# A Nanobody Interface on an Aquirufa Response Regulator Receiver Protein

The surface covered by the nanobody ran across a strand and its flanking helices in the target, a response regulator receiver protein from Aquirufa. It combined nonpolar side chains with accessible backbone groups and several acidic residues.

Target sequence: MKIHNVLVVGKNEAIVALLIKLVNKYPELFALGTCELEEVPTICQISPVDVLLFSSGLCLAEEKDISQKVAQFHSNVKTVEHFGGGSGLLRTELNQALGLILACPE

Starting nanobody sequence: EVQVVESGGGLVQPGGSLRLSCAASGFSFSLSFNLIAWYRQAPGNQHERVAIILDDGTTKYPDSVKGRFTISRDNAKNTGYLQMNSLKSEDTAVYYCARQAHNDRTITHRNYWGQGTQVTVSS

Computed backbone of the complex, before any changes:
């Protein structure tokens, strides 16, 4: 089973922590995250990234800047924006980005 | 300042075992660890995440180590462990611990990284 690595980025610490926990419930996914946008290059040097998952608090310019920085380390990174809608919408967004059928978490 | 230190690496023959430790220190508050993860990097390769344990005890492993590696934690000692059995030459790498902690009082979420410990599997 292929494991997809997810990097969660946002400015709301409670939401980032929740998303990391929700994503890590899927057996196909590994997630870390950060609220410190300047940490992103350091994380990319150490952790593989297949999906860049944006949460609340970022403006479009910040999302573009983060995406460009991640692209310097990893090719073919998929970007997912999650601004609410619960775990069901998150699953749908990840399925579409990765071409997967994620099961309901246990 | 929070510090994460890996230990327990070394030289071992194929088929052998090692237990890695990931100690965290410098906490001035009660912290809950959301997750502990182990990574490895061999020369010329990208980092690979080889184990994760969540705060509810859920564990995840890639197929390359599943059945041979076991992640665990001792919250009272702020220490995570990686038990590595049936080691192969392909497991030779520097192993890094990443910890993600949450402070229940401040709703603060931070990543902490160790400097790594070398594991060498050689006949």
């Amino acid at each position: 089973m292929k494991i997809h690595n997810v990097l969660v980025v946002g400015k709301n610490e409670a939401i980032v922590a929740l998303l990391i926990k929700l994503v890590n419930k899927y057996p196909e996914l590994f997630a870390l995250g950060t609220c410190e946008l300047e940490e992103v290059p350091t994380i990319c040097q150490i952790s593989p990234v297949d999906v860049l998952l944006f949460s609340s608090g970022l403006c479009l310019a910040e999302e573009k800047d983060i995406s460009q920085k991640v692209a310097q380390f990893h090719s073919n990174v998929k970007t997912v924006e999650h601004f609410g809608g619960g775990s069901g919408l998150l699953r749908t967004e990840l399925n579409q980005a990765l071409g997967l059928i994620l099961a309901c978490p246990e | 300042e929070v510090q994460v230190v890996e230990s327990g690496g070394g030289l071992v023959q194929p088929g052998g075992s090692l237990r890695l430790s990931c100690a965290a220190s410098g906490f001035s508050f009660s912290l809950s660890f959301n997750l502990i993860a182990w990574y490895r990097q061999a020369p010329g390769n990208q980092h690979e995440r080889v184990a994760i344990i969540l705060d509810d005890g859920t564990t995840k492993y890639p197929d390359s180590v599943k059945g041979r590696f076991t992640i665990s934690r001792d919250n009272a000692k702020n220490t995570g462990y990686l038990q590595m059995n049936s080691l192969k030459s392909e497991d030779t790498a520097v192993y890094y611990c990443a910890r993600q902690a949450h402070n229940d009082r401040t709703i603060t979420h931070r990543n902490y990284w160790g400097q790594g410990t070398q594991v060498t599997v050689s006949s």

Residues were numbered sequentially along each chain, without an antibody numbering scheme. In the starting design, CDR3 reached target E13, A17 and I20 on one helix, G33 on the strand and E39 on another helix. CDR2 lay against the target stretch from N24 to F30, CDR1 touched target L32, and the framework met target Q45, I46 and S47.

Each variant carried one mutation on the running best, the highest-ranked design at that stage. All structures and changes in binding were computational predictions, and none was observed experimentally.

## The CDR loops across the helices and central strand

The series began with H109F in CDR3, where the histidine packed against target A17 and I20 and made a backbone hydrogen bond to E13. The sequence containing H109F was predicted to bind the target more tightly, and it became the running best. The phenylalanine lay among target E13, V16, A17, I20 and C35, its backbone hydrogen-bonded to that of C35, while binder R110 gained contact with target E39. A larger, less polar ring probably suited this mostly nonpolar site.

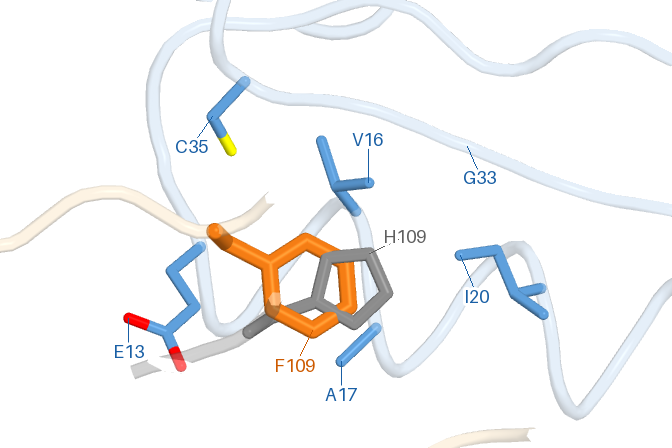
H109F beside target E13, V16, A17, I20 and C35, with the old side chain in gray, the new one in orange and target residues in blue. These views use one predicted model apiece and draw its polar contacts as dashes; the text goes by what most predictions agree on, which may be fewer bonds.

N34W replaced a CDR1 asparagine that had no persistent contact with the target. The predicted effect of N34W was to weaken the interaction, and the asparagine was kept. The tryptophan reached target A17 and K21, and binder D56 gained a salt bridge with target K25. However, binder F109 lost its backbone bond to target C35, and binder H102 and R110 lost their packing against target E13 and E39, respectively. The added bulk may have unsettled CDR3.

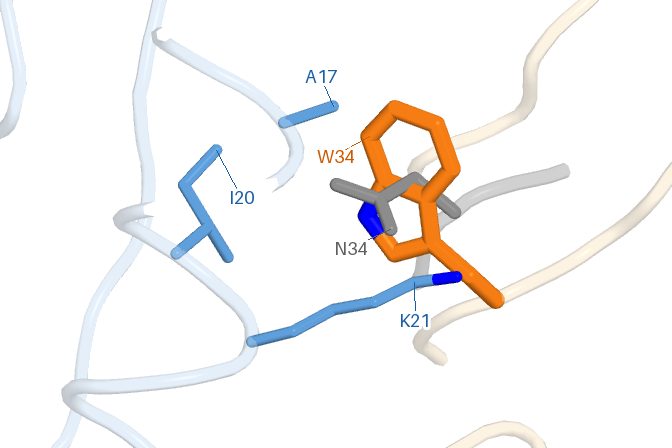
N34W shown with target A17, I20 and K21.

Y61V altered a CDR2 tyrosine that only grazed target F30. In comparison to the running best, the binder carrying Y61V showed essentially no change in computed affinity and was not adopted. The valine was just as marginally in contact with F30, which suggested that the aromatic ring had contributed little.

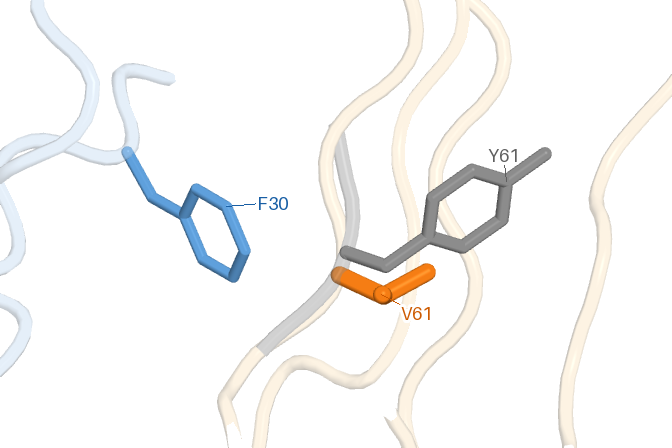
Y61V shown with target F30.

N111V changed a CDR3 asparagine that rested against target L32 and E39, hydrogen-bonded to the backbone of G33, and bonded to E39 through both side chain and backbone. For the N111V variant, predicted affinity rose, and it became the running best, carrying F109 with it. The valine kept the backbone bond to target E39 and packed against L32 and I43. Binder L35 gained contact with target F30, although binder H47 and R49 lost hydrogen bonds to target I46 and S47, respectively, and binder K60 no longer packed against target N24. A nonpolar fit between leucine and isoleucine apparently outweighed the polar contacts surrendered.

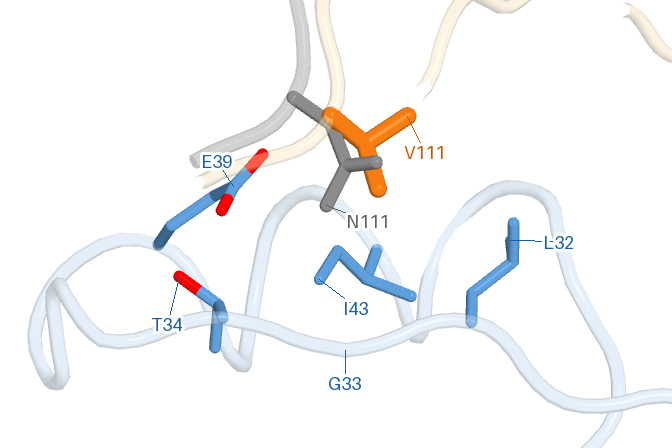
N111V among target L32, G33, T34, E39 and I43.

T108N exchanged a CDR3 threonine that lay against target E36. When this variant was set against the running best, its modelled binding was indistinguishable, and the threonine stayed. The asparagine preserved the contact and added a hydrogen bond to E36. Such a bond may offer little net benefit when both partners could otherwise bond to water.

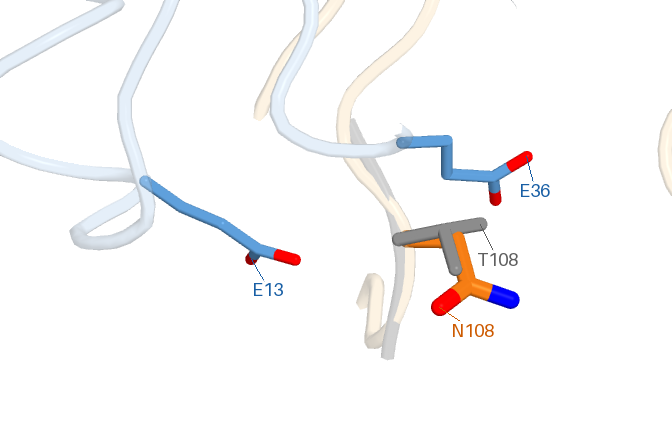
T108N shown with target E13 and E36.

L35D placed an acidic side chain in CDR1, where leucine had packed against target F30. The sequence containing L35D was predicted to bind about as tightly as the running best and was not carried forward. The aspartate only brushed target I20 and N24, but binder Q100 gained a hydrogen bond to the backbone of target A31 and contact with L32, and binder F109 reached target G33. These adjustments may have offset the lost leucine contact.

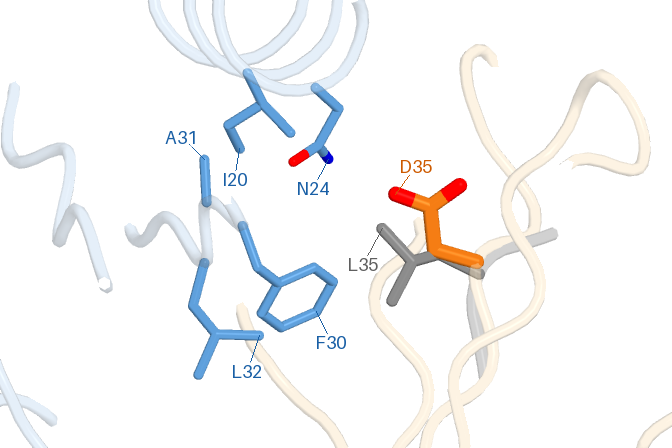
L35D shown with target I20, N24, F30, A31 and L32.

F109K replaced the CDR3 ring that sat among target E13, V16, A17, I20 and C35. In the model, F109K greatly weakened the interaction, so the phenylalanine was retained. No reliable bound arrangement emerged from which to read new contacts. A flexible, charged lysine was probably a poor substitute for a ring against this nonpolar patch, despite the nearby glutamate.

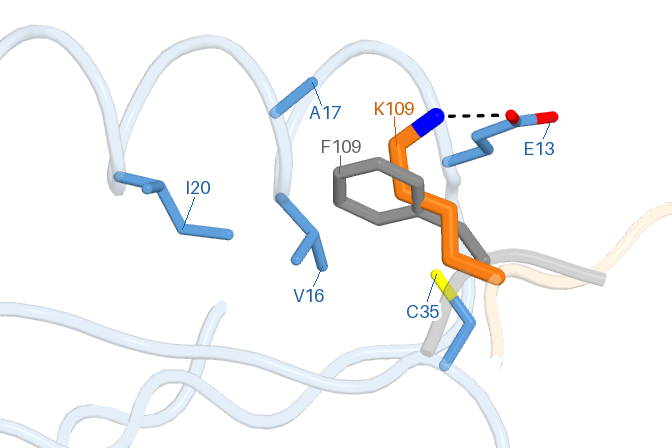
F109K shown with target E13, V16, A17, I20 and C35.

## CDR2 and the target segment around N24

K60T shortened a CDR2 lysine that hydrogen-bonded to the backbone of target Y26 and L29. Compared with the running best, the binder carrying K60T showed a loss of predicted affinity and was set aside. The threonine scarcely reached target N24, and neighbouring contacts shifted. Binder Y39 moved from target I46 to L32, binder L35 left target F30, binder I52 met target N24, and binder H47 regained its bond to the backbone of target I46. The missing lysine bonds or this rearrangement could have been responsible, and this variant alone could not separate them.

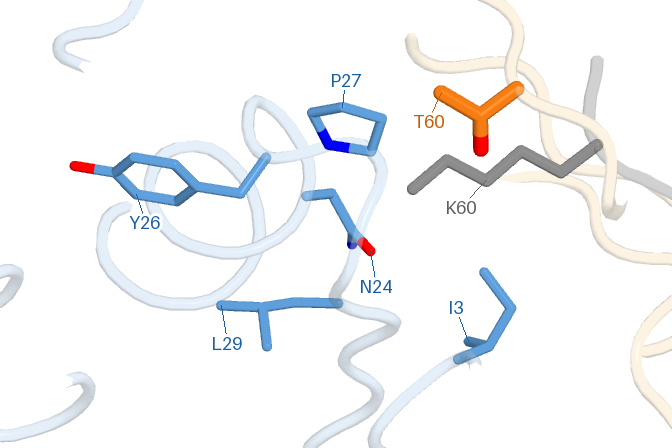
K60T shown with target I3, N24, Y26, P27 and L29.

L54K introduced a charge where a CDR2 leucine rested on target N24. For the L54K variant, computed affinity fell steeply relative to the running best, which kept its leucine. The nanobody could not be placed on the target with confidence, so contacts offered no explanation. One possibility was that the lysine's charge would have been partly buried without a partner.

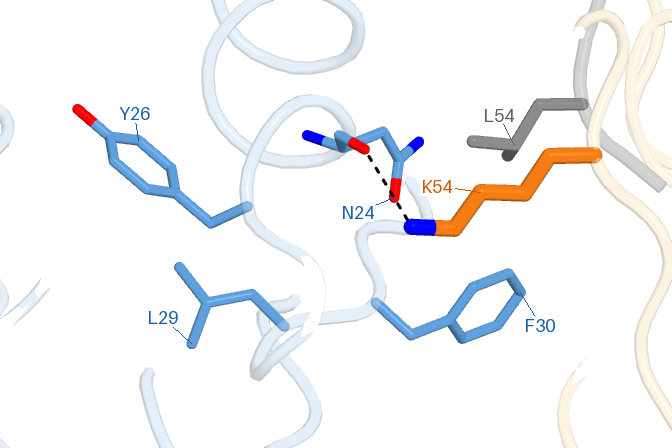
L54K shown with target N24, Y26, L29 and F30.

## The patch around target L32 and the rim of the interface

V111F enlarged the CDR3 valine that packed against target L32 and I43 and bonded through its backbone to E39. Set against the running best, this variant was far inferior in predicted binding and was discarded. The phenylalanine kept those contacts and added target I46, while binder R49 and K60 also gained contacts. However, binder L35, L54 and F109 lost their packing against target F30, N24 and I20, respectively. The ring seemed too large for the site, perhaps levering other parts of the nanobody out of position.

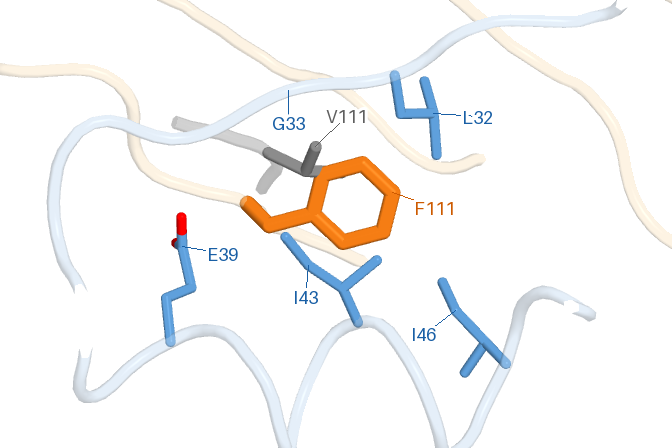
V111F among target L32, G33, E39, I43 and I46.

L31H changed a CDR1 leucine that made no lasting contact with the target. The sequence containing L31H was expected from the model to bind with unchanged tightness, and the running best stood. The histidine likewise found no steady partner, consistent with a position outside the interface.

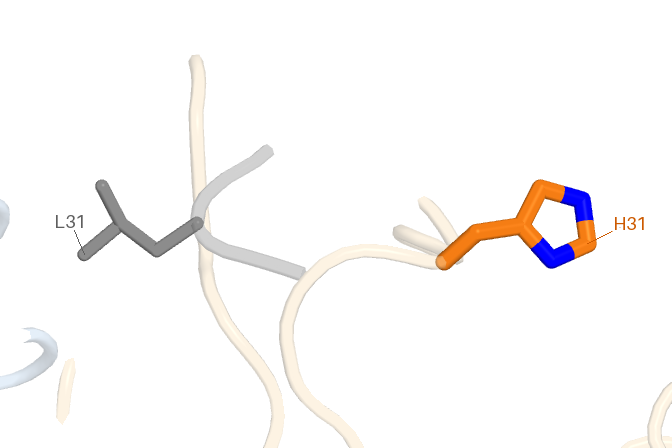
L31H, with the old binder laid onto the new pose and no target residue close enough to be drawn.

K60L returned to the CDR2 lysine that bonded to the backbone of target Y26 and L29. This mutation left the predicted interaction essentially as it was, and the lysine was kept. The leucine had no stable target contact, so the lysine's hydrogen bonds appeared dispensable. The penalty for K60T therefore more plausibly arose from threonine's short, β-branched shape or the shifts that accompanied it.

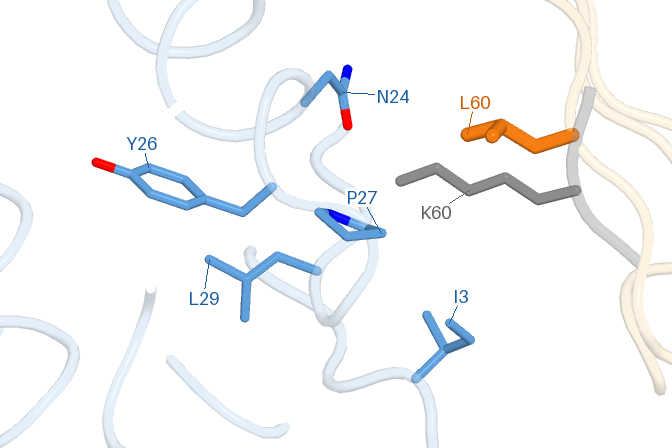
K60L shown with target I3, N24, Y26, P27 and L29.

V111D put a carboxylate in place of the CDR3 valine lying against target L32 and I43. In comparison to the running best, the binder carrying V111D showed a large loss of predicted affinity and was rejected. Its bound position remained uncertain. Aspartate would presumably have had to shed water beside two nonpolar side chains while also facing the like charge of target E39.

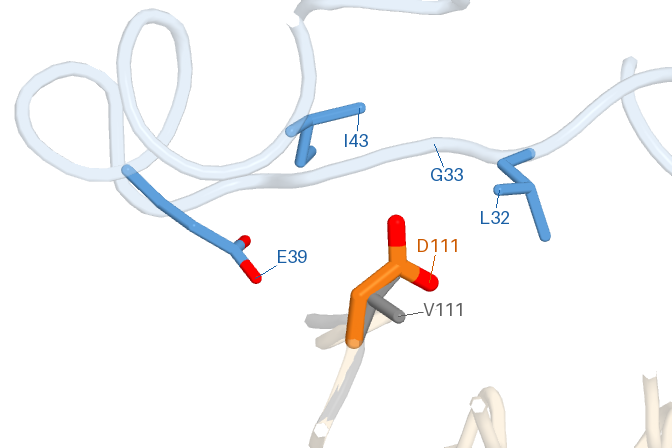
V111D laid onto the earlier design's pose, with target L32, G33, E39 and I43.

V111A trimmed the same valine, in contact with target L32, I43 and E39, to a methyl side chain. For the V111A variant, modelled affinity fell, and the valine again remained. The alanine made only a glancing contact with target G33 and was probably too short to reach the nonpolar patch. Together with the asparagine, phenylalanine and aspartate results, this suggested a site selective for both size and hydrophobicity.

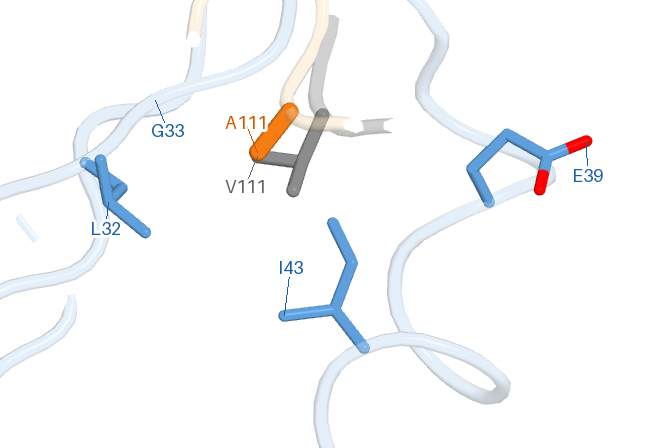
V111A shown with target L32, G33, E39 and I43.

## The strand at target G33 and the helix bearing I20

Q100Y replaced a CDR3 glutamine that hydrogen-bonded to the backbone of target G33. Against the running best, the predicted binding of this variant was far inferior, and the glutamine was retained. The model gave no trustworthy complex. A rigid, bulky tyrosine may have been unable to fit where the slender glutamine approached the strand, or to reproduce its hydrogen bond.

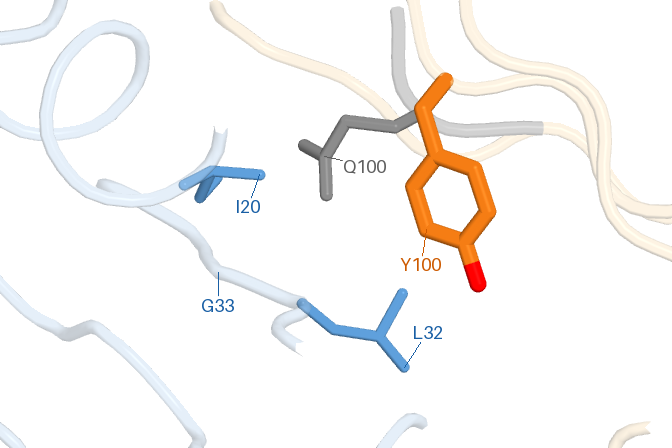
Q100Y shown with target I20, L32 and G33.

L54I exchanged the CDR2 leucine on target N24 for its isomer. The sequence containing L54I was predicted to bind about as tightly as before and was not taken forward. The isoleucine also packed against N24. Read alongside L54K, this suggested that the position tolerated altered branching much more readily than a longer, charged side chain.

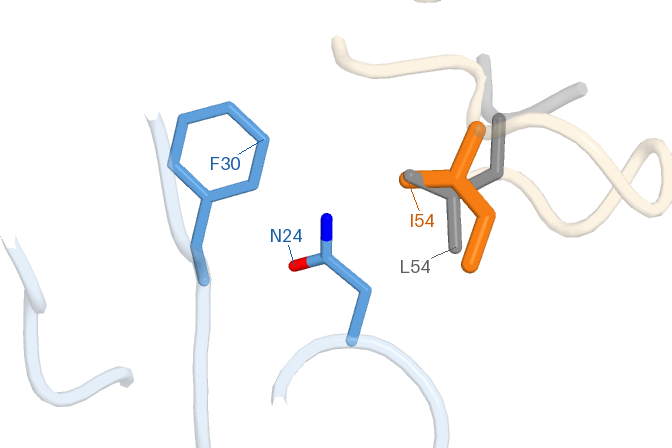
L54I shown with target N24 and F30.

F109Y added a hydroxyl to the CDR3 ring that contacted target E13, V16, A17, I20 and C35. The computed effect of F109Y was to strengthen the interaction, and this variant became the running best. The tyrosine retained all of those contacts, including the backbone bond to C35, and binder S32 gained a hydrogen bond to target E13. No direct partner for the hydroxyl was evident, so the benefit may have come indirectly, through the seating of CDR1.

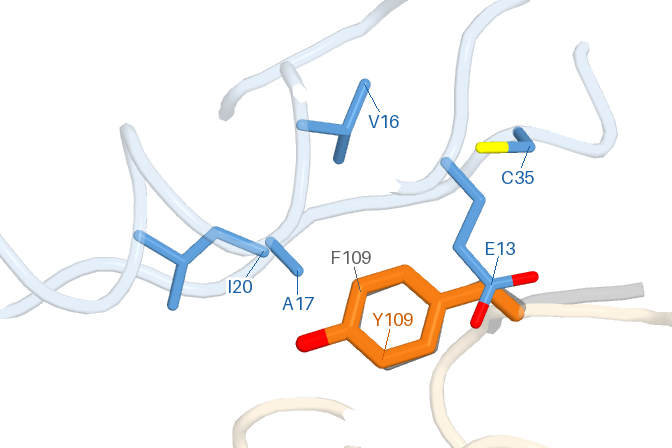
F109Y among target E13, V16, A17, I20 and C35.

F33M replaced a CDR1 phenylalanine that lay across target A17, I20 and K21. Compared with the running best, the binder carrying F33M showed a loss of predicted affinity, and the phenylalanine was kept. The methionine packed against target E13 instead, and the bond from binder S32 to that glutamate disappeared. A flat ring probably covered the helix face better than a flexible chain did.

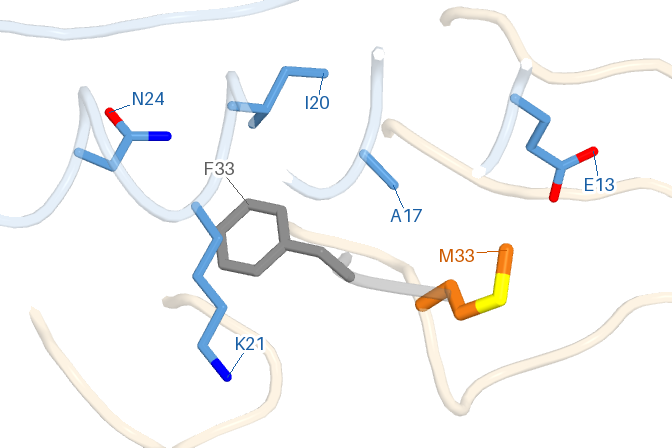
F33M shown with target E13, A17, I20, K21 and N24.

## The interface as a whole

The best design overall differed from the start by N111V and H109Y, the latter reached by way of phenylalanine. Its predicted binding was far better than that of the starting nanobody, and its interface was modelled with confidence.

Final nanobody sequence: EVQVVESGGGLVQPGGSLRLSCAASGFSFSLSFNLIAWYRQAPGNQHERVAIILDDGTTKYPDSVKGRFTISRDNAKNTGYLQMNSLKSEDTAVYYCARQAHNDRTITYRVYWGQGTQVTVSS

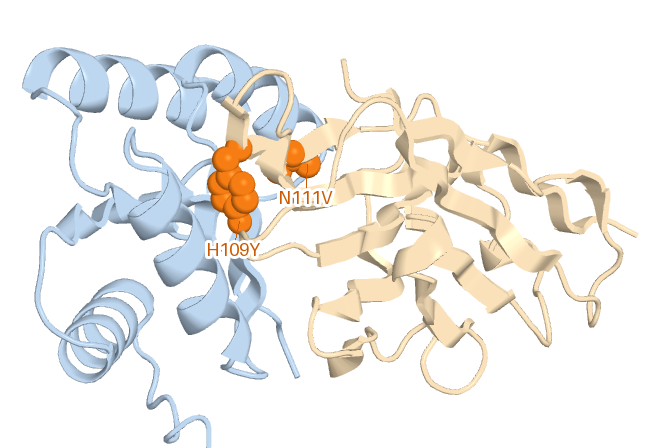
The whole final complex, with the target in pale blue, the binder in pale orange and the side chains that differ from the start as orange spheres.

The predictions favored a binder anchored by CDR3 at two largely nonpolar sites. Binder position 109 was best served by a six-membered aromatic ring, tyrosine ahead of phenylalanine, against target V16, A17, I20 and C35. Position 111 called for a medium-sized nonpolar side chain, valine among those tried, beside target L32. Both residues also hydrogen-bonded through their backbones, to target C35 and E39, respectively. Around them, the predictions favored keeping binder F33 on the helix face, Q100 against the backbone of target G33, and leucine or isoleucine at position 54 against target N24.

The changes to avoid, on the same predicted evidence, were lysine at binder position 54 or 109, aspartate at 111, bulky rings at 34, 100 or 111, alanine at 111, methionine at 33 and threonine at 60. The substitutions tried at 31, 35, 61 and 108, like leucine at 60, made little difference. Additional contacts did not by themselves improve predicted binding, and this surface appeared to favor side chains that fitted their own sites without displacing the rest of the interface.